# Fitting a minibinder to a Nudix hydrolase

A tryptophan sits on a helix with glutamates on either side, a broad aromatic ring amid negative charge. It is the landmark of our site on a Nudix hydrolase from Rhodobacterales.

Here is the target: MAALCHRGQGDAKEYLLVTSRDTGRWIIPKGWPIRGLSSNETALQEAWEEAGVTKGRASERPIGMYTYQKRRDTGLCIPVETLVYSVSVAEVADEFPEVEERTRKWVNAADAAEMVQEPELKAILRDQ

And here is our starting minibinder, 92 residues long: QSERELVDEYLRLLDEQFRVFRENGVDTGPKGARPLRLKKIAGKDLETMRRIADLMKIVAREVAQRVKDKALRKEILRGHGRSLRISRALFH

The binder meets the target mainly through its second and third helices. Each design makes one edit to the best sequence so far, which we call the baseline. All the structures and binding effects that follow are computed, not measured.

## 1. R85Y

We begin on helix 3, where R85 rests against the target's E101, and put in tyrosine. The calculation strongly disfavors it. The binder can no longer be placed with confidence, perhaps because a neutral ring suits this acidic spot less than a flexible, positive chain.

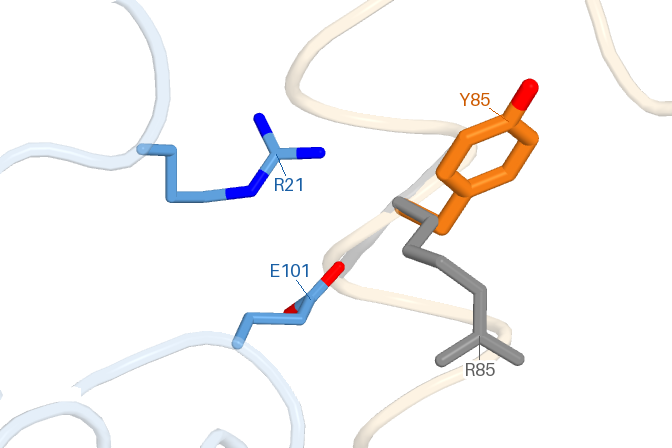
R85Y laid onto the baseline pose, with the old side chain gray, the new one orange, and target R21 and E101 blue. In every panel, a dashed line is a polar contact in that particular model; only those that persist from model to model count as bonds in the text.

## 2. L84F

Next door, L84 lies against the target's E49 and E98. Enlarging it to phenylalanine is predicted to be very damaging. No reliable arrangement emerges, which suggests that the ring fits poorly in leucine's space.

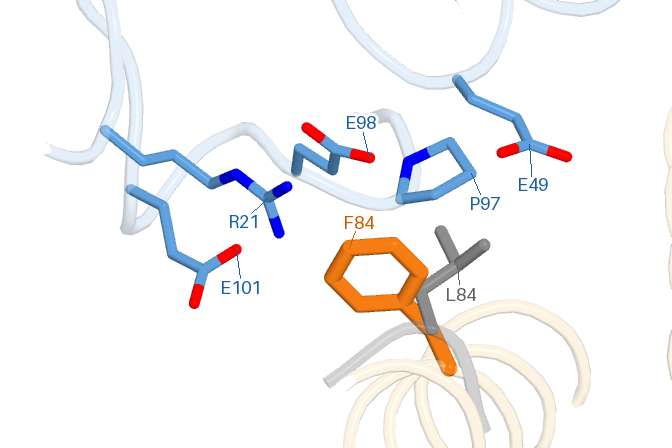
L84F near target E49, P97 and E98.

## 3. H92D

The binder's terminal residue, H92, touches the target's R72 and hydrogen-bonds to it through the backbone. With aspartate here, the design is expected to be a much stronger binder, and it becomes the baseline.

D92 now lies against the target's W32. The binder's R85 gains a salt bridge to target E101, while its R88 trades E101 for target E46 and E49. The benefit may come from this wider rearrangement of charge pairs.

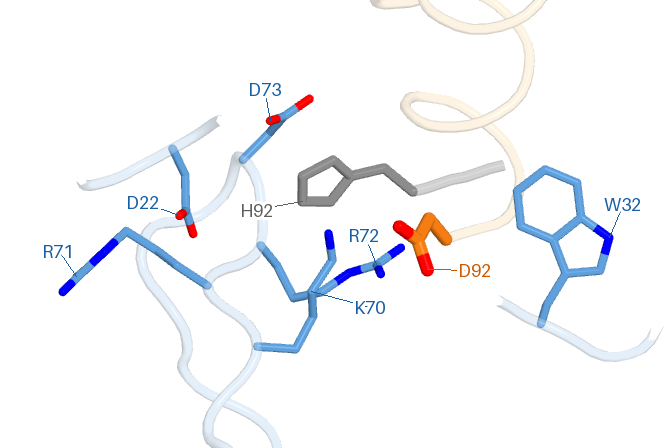
H92D with target W32, K70 and R72.

## 4. R85N

Now we take R85, salt-bridged to the target's E101, and shorten it to asparagine. The prediction is a weaker binder. N85 hardly reaches E101, and the binder's K57, H80 and L84 lose interactions with target E49. Length and positive charge probably both matter.

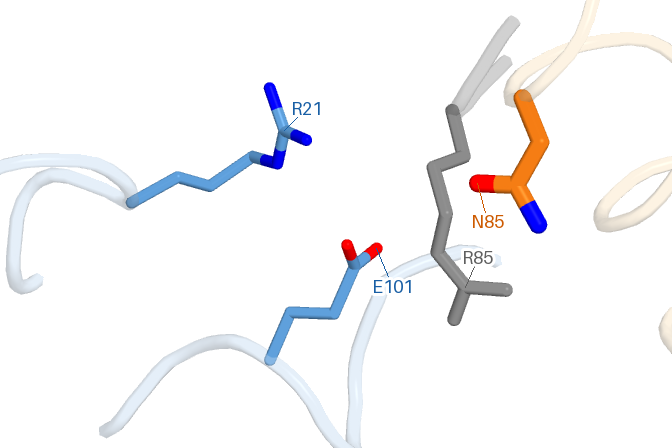
R85N beside target R21 and E101.

## 5. G81W

G81, on helix 3, only grazes the target's P97. What happens with tryptophan? It is heavily disfavored by the calculation, and the binder's placement becomes uncertain. There may simply be no room for so large a side chain.

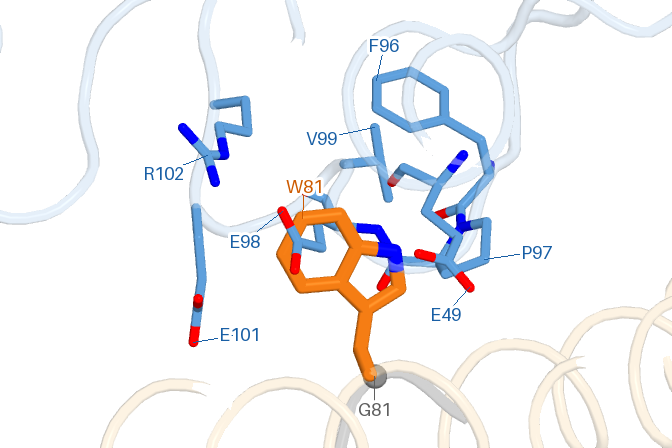
G81W laid onto the baseline pose, near target F96, P97 and E98.

## 6. L84A

We return to L84, against the target's E49 and E98, and trim it to alanine. This is predicted to be severely damaging, with no convincing complex. Since both a larger and a smaller residue fare badly, leucine appears to provide a close fit.

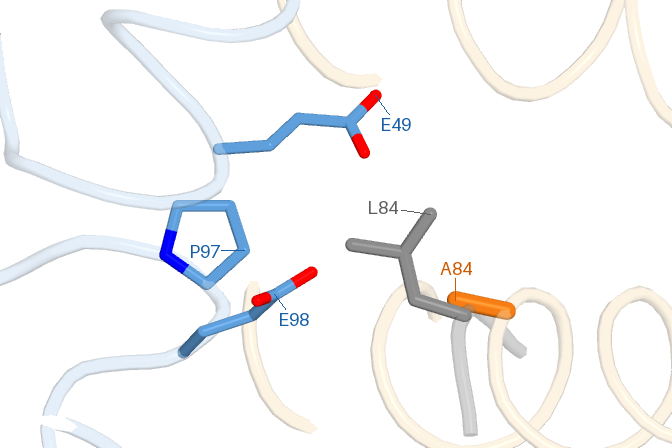
L84A with target E49, P97 and E98.

## 7. A60L

Over on helix 2, A60 brushes the target's W48. Leucine in its place is expected to give a far weaker binder. We get no trustworthy structure to inspect, but the extra bulk may crowd the tryptophan.

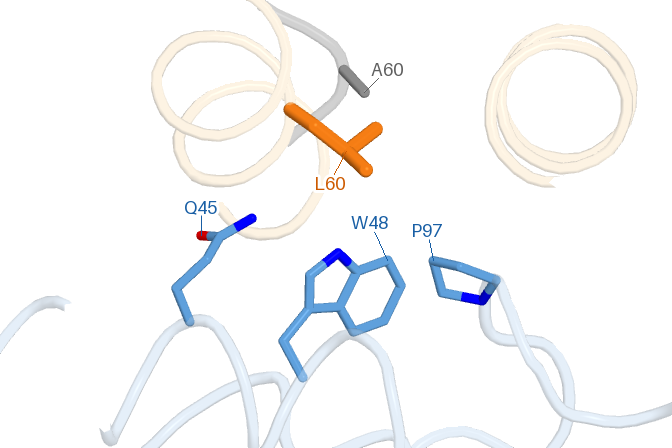
A60L near target Q45, W48 and P97.

## 8. R51W

R51, also on helix 2, leans on the target's R35, bringing like charges together. We swap in tryptophan, and the calculation strongly disfavors it.

W51 still touches R35, but the binder's R85 loses its salt bridge, and its R88 switches from target E46 and E49 back to E101. The local contacts don't explain these distant changes.

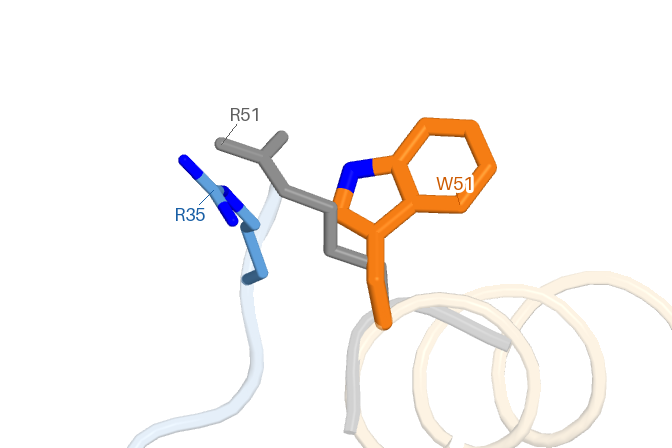
R51W beside target R35.

## 9. K57R

K57, on helix 2, forms salt bridges with the target's E46 and E49, touches its W32 and I34, and makes a backbone hydrogen bond to its Q45. Changing it to arginine is predicted to be advantageous, so K57R joins H92D in the baseline.

R57 keeps those interactions and adds a hydrogen bond to the backbone of W32. Its broad guanidinium group plausibly serves that loop and the glutamates at once.

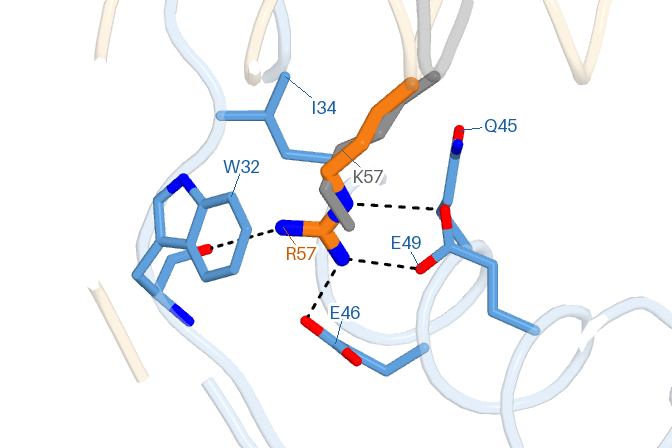
K57R among target W32, I34, Q45, E46 and E49.

## 10. D92H

D92 touches the target's W32, makes a backbone hydrogen bond to its K70, and sits near the like charge of its E50. We restore histidine, and the design is expected to be a weaker binder.

H92 touches W32 and K70 without that bond, while the binder's R50, D54 and R57 each lose an interaction with W32. Aspartate, which we keep, may help organize the interface around this tryptophan.

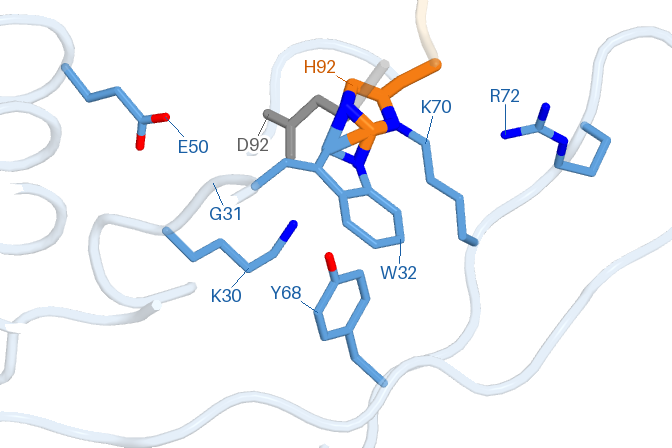
D92H with target W32, E50 and K70.

## 11. H80F

H80, on helix 3, nestles among the target's W48, E49 and P97 and hydrogen-bonds to E49. Phenylalanine is predicted to be tolerated, with no real change, so the baseline stands. F80 keeps the same neighbors without the hydrogen bond, suggesting that the ring's fit matters more than its polarity.

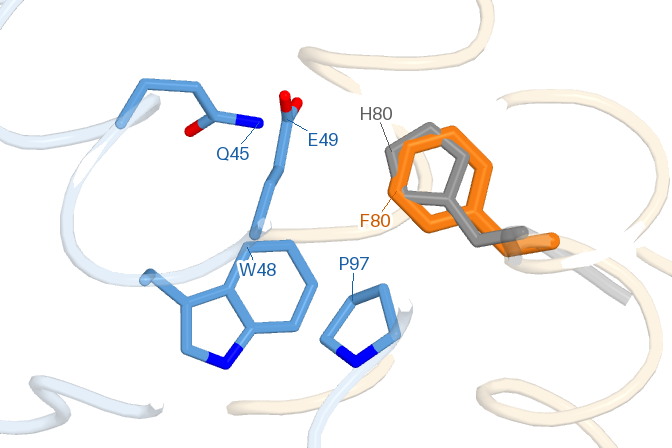
H80F among target W48, E49 and P97.

## 12. A89Y

Near the end of helix 3, A89 makes glancing contact with the target's R21. Tyrosine here is neither favored nor disfavored by the calculation, and we keep alanine. Y89 hydrogen-bonds to target D73, but the binder's R85 loses its packing against R21, and the effects may cancel.

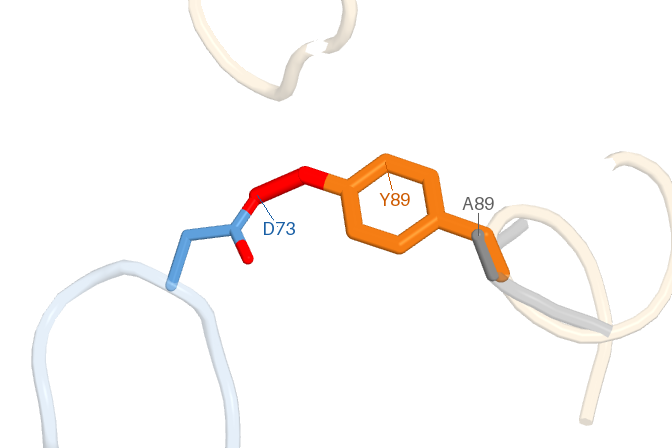
A89Y beside target D73.

## 13. L77Y

L77, on helix 3, fits against the target's W48, E95, F96 and P97. Replacing it with tyrosine is predicted to be damaging. Y77 has the same neighbors, yet the binder's R50, D54 and R57 lose interactions with target W32. Perhaps the larger ring shifts how the binder sits.

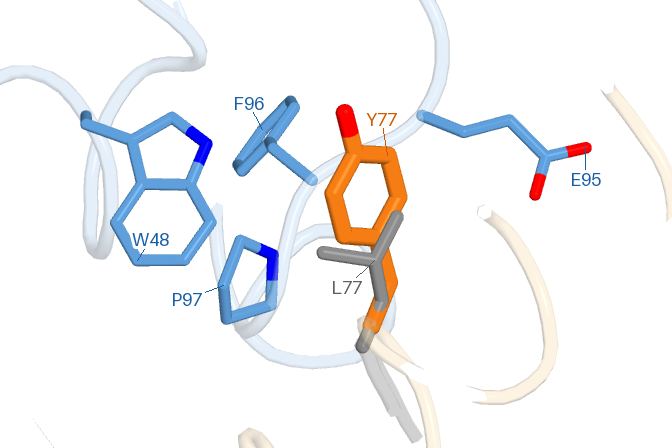
L77Y with target W48, E95, F96 and P97.

## 14. R57T

Recall that R57 links the target's W32 loop to its E46 and E49. With threonine here, we have a design expected to be a much weaker binder. It finds no dependable pose, probably because a short, neutral side chain cannot replace the salt bridges.

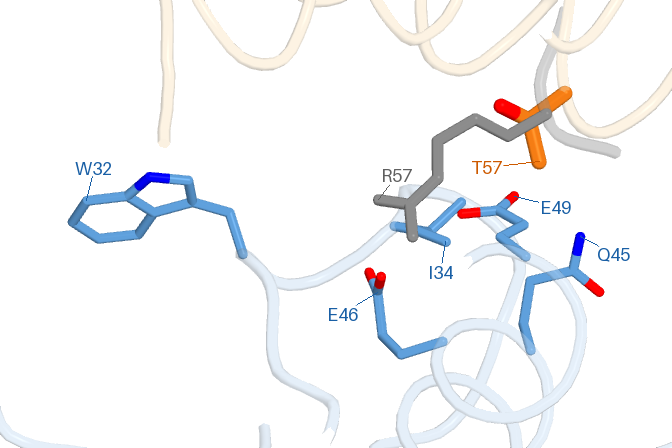
R57T near target W32, E46 and E49.

## 15. R88N

R88, on helix 3, forms salt bridges with the target's E46, E49, E50 and E98 and touches its R21 and W32. We try asparagine, which the calculation sharply disfavors.

The binder adopts a different pose, with N88 against target L44 and hydrogen-bonded to the backbone of target T54 and G56. Arginine likely anchors the baseline pose in the glutamate cluster.

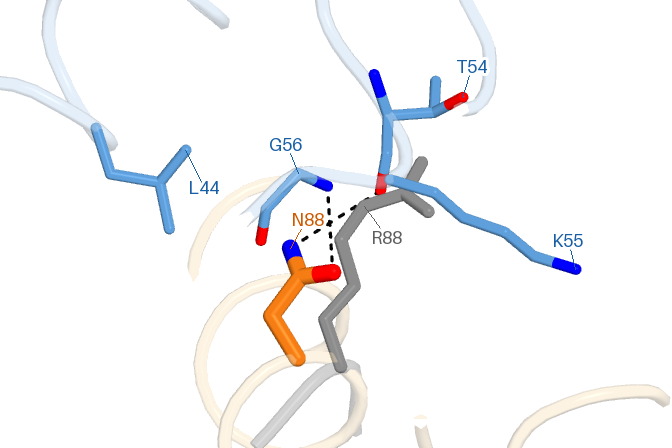
R88N with the old binder laid onto the new pose, near target L44, T54 and G56.

## 16. H80W

Back at H80, among the target's W48, E49 and P97, we substitute tryptophan. The edit is predicted to be highly damaging.

W80 keeps those contacts and even the hydrogen bond to E49. However, the binder's R57 loses its hold on target W32, and its R61 comes away from W48. Since phenylalanine is tolerated, excess size is the likely cause.

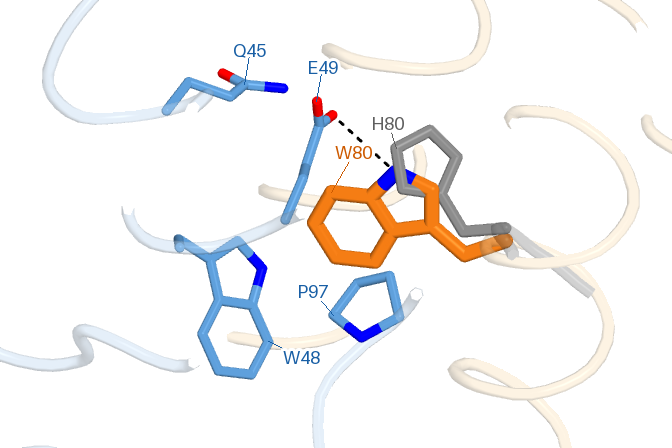
H80W among target Q45, W48, E49 and P97.

## 17. R57L

Next, leucine replaces R57, which touches the target's W32 and I34 as well as pairing with its glutamates. A far weaker binder is expected, and no well-defined complex appears. Taken with threonine, this suggests that neither a hydrophobic nor a small polar group can stand in for a long, positive one.

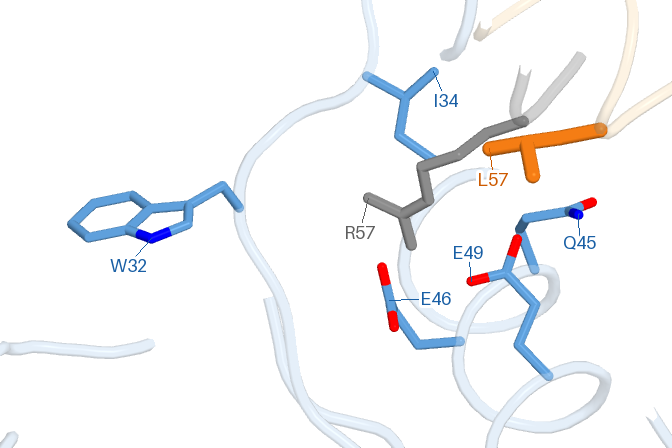
R57L near target W32, I34, E46 and E49.

## 18. R85K

R85 pairs with the target's E101 and contacts its R21, partly through a backbone hydrogen bond. Lysine is predicted to be tolerated, essentially level with the baseline, which keeps its arginine. K85 preserves both the salt bridge and the hydrogen bond, so either long, positive side chain seems to serve.

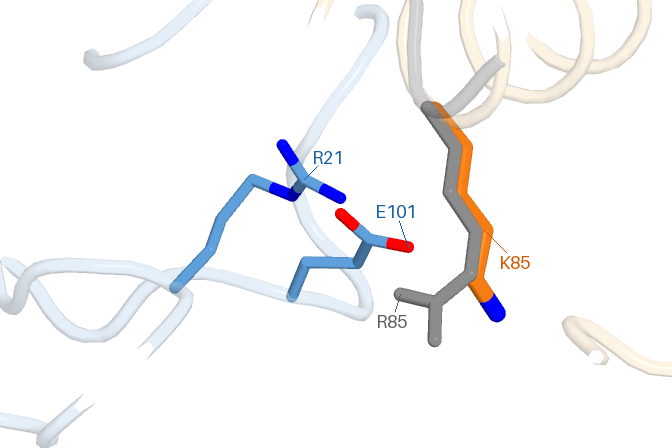
R85K beside target R21 and E101.

## What this target wants

The best design overall is H92D+K57R, expected to be a much stronger binder than the start, with a confidently modelled interface.

Its sequence is: QSERELVDEYLRLLDEQFRVFRENGVDTGPKGARPLRLKKIAGKDLETMRRIADLMRIVAREVAQRVKDKALRKEILRGHGRSLRISRALFD

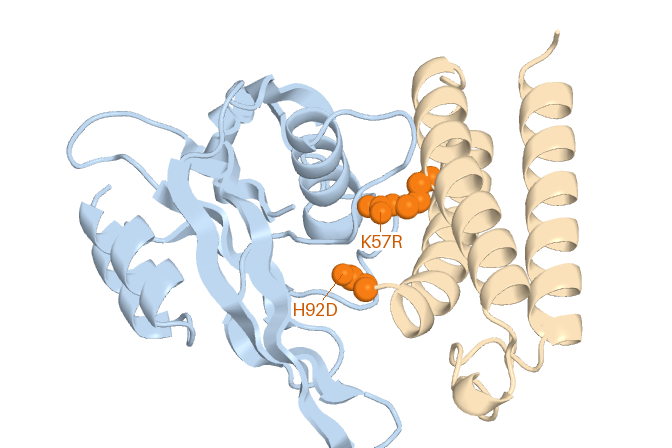
The final complex, with the target pale blue, the binder pale orange, and the H92D+K57R side chains as orange spheres.

The predictions favor long, positive side chains facing the target's glutamates. That means arginine at binder position 57 for target E46 and E49, arginine at 88 for the cluster extending to E50 and E98, and arginine or lysine at 85 for E101. Every neutral replacement tried at these positions is disfavored.

Around the target's W48, E49 and P97, they favor a moderate, close fit: leucine at binder positions 77 and 84, histidine or phenylalanine at 80, and small residues at 60 and 81. At the binder's end they prefer D92, which joins its R50, D54, R57, S87 and F91 around the target's W32.

They argue against adding much bulk near the target's W48 and P97, against shrinking the binder's L84, and against trading its R51 for tryptophan, despite the like charge beside it. When you assess an edit here, look across the whole interface, because a residue can keep its own contacts while others are lost farther away.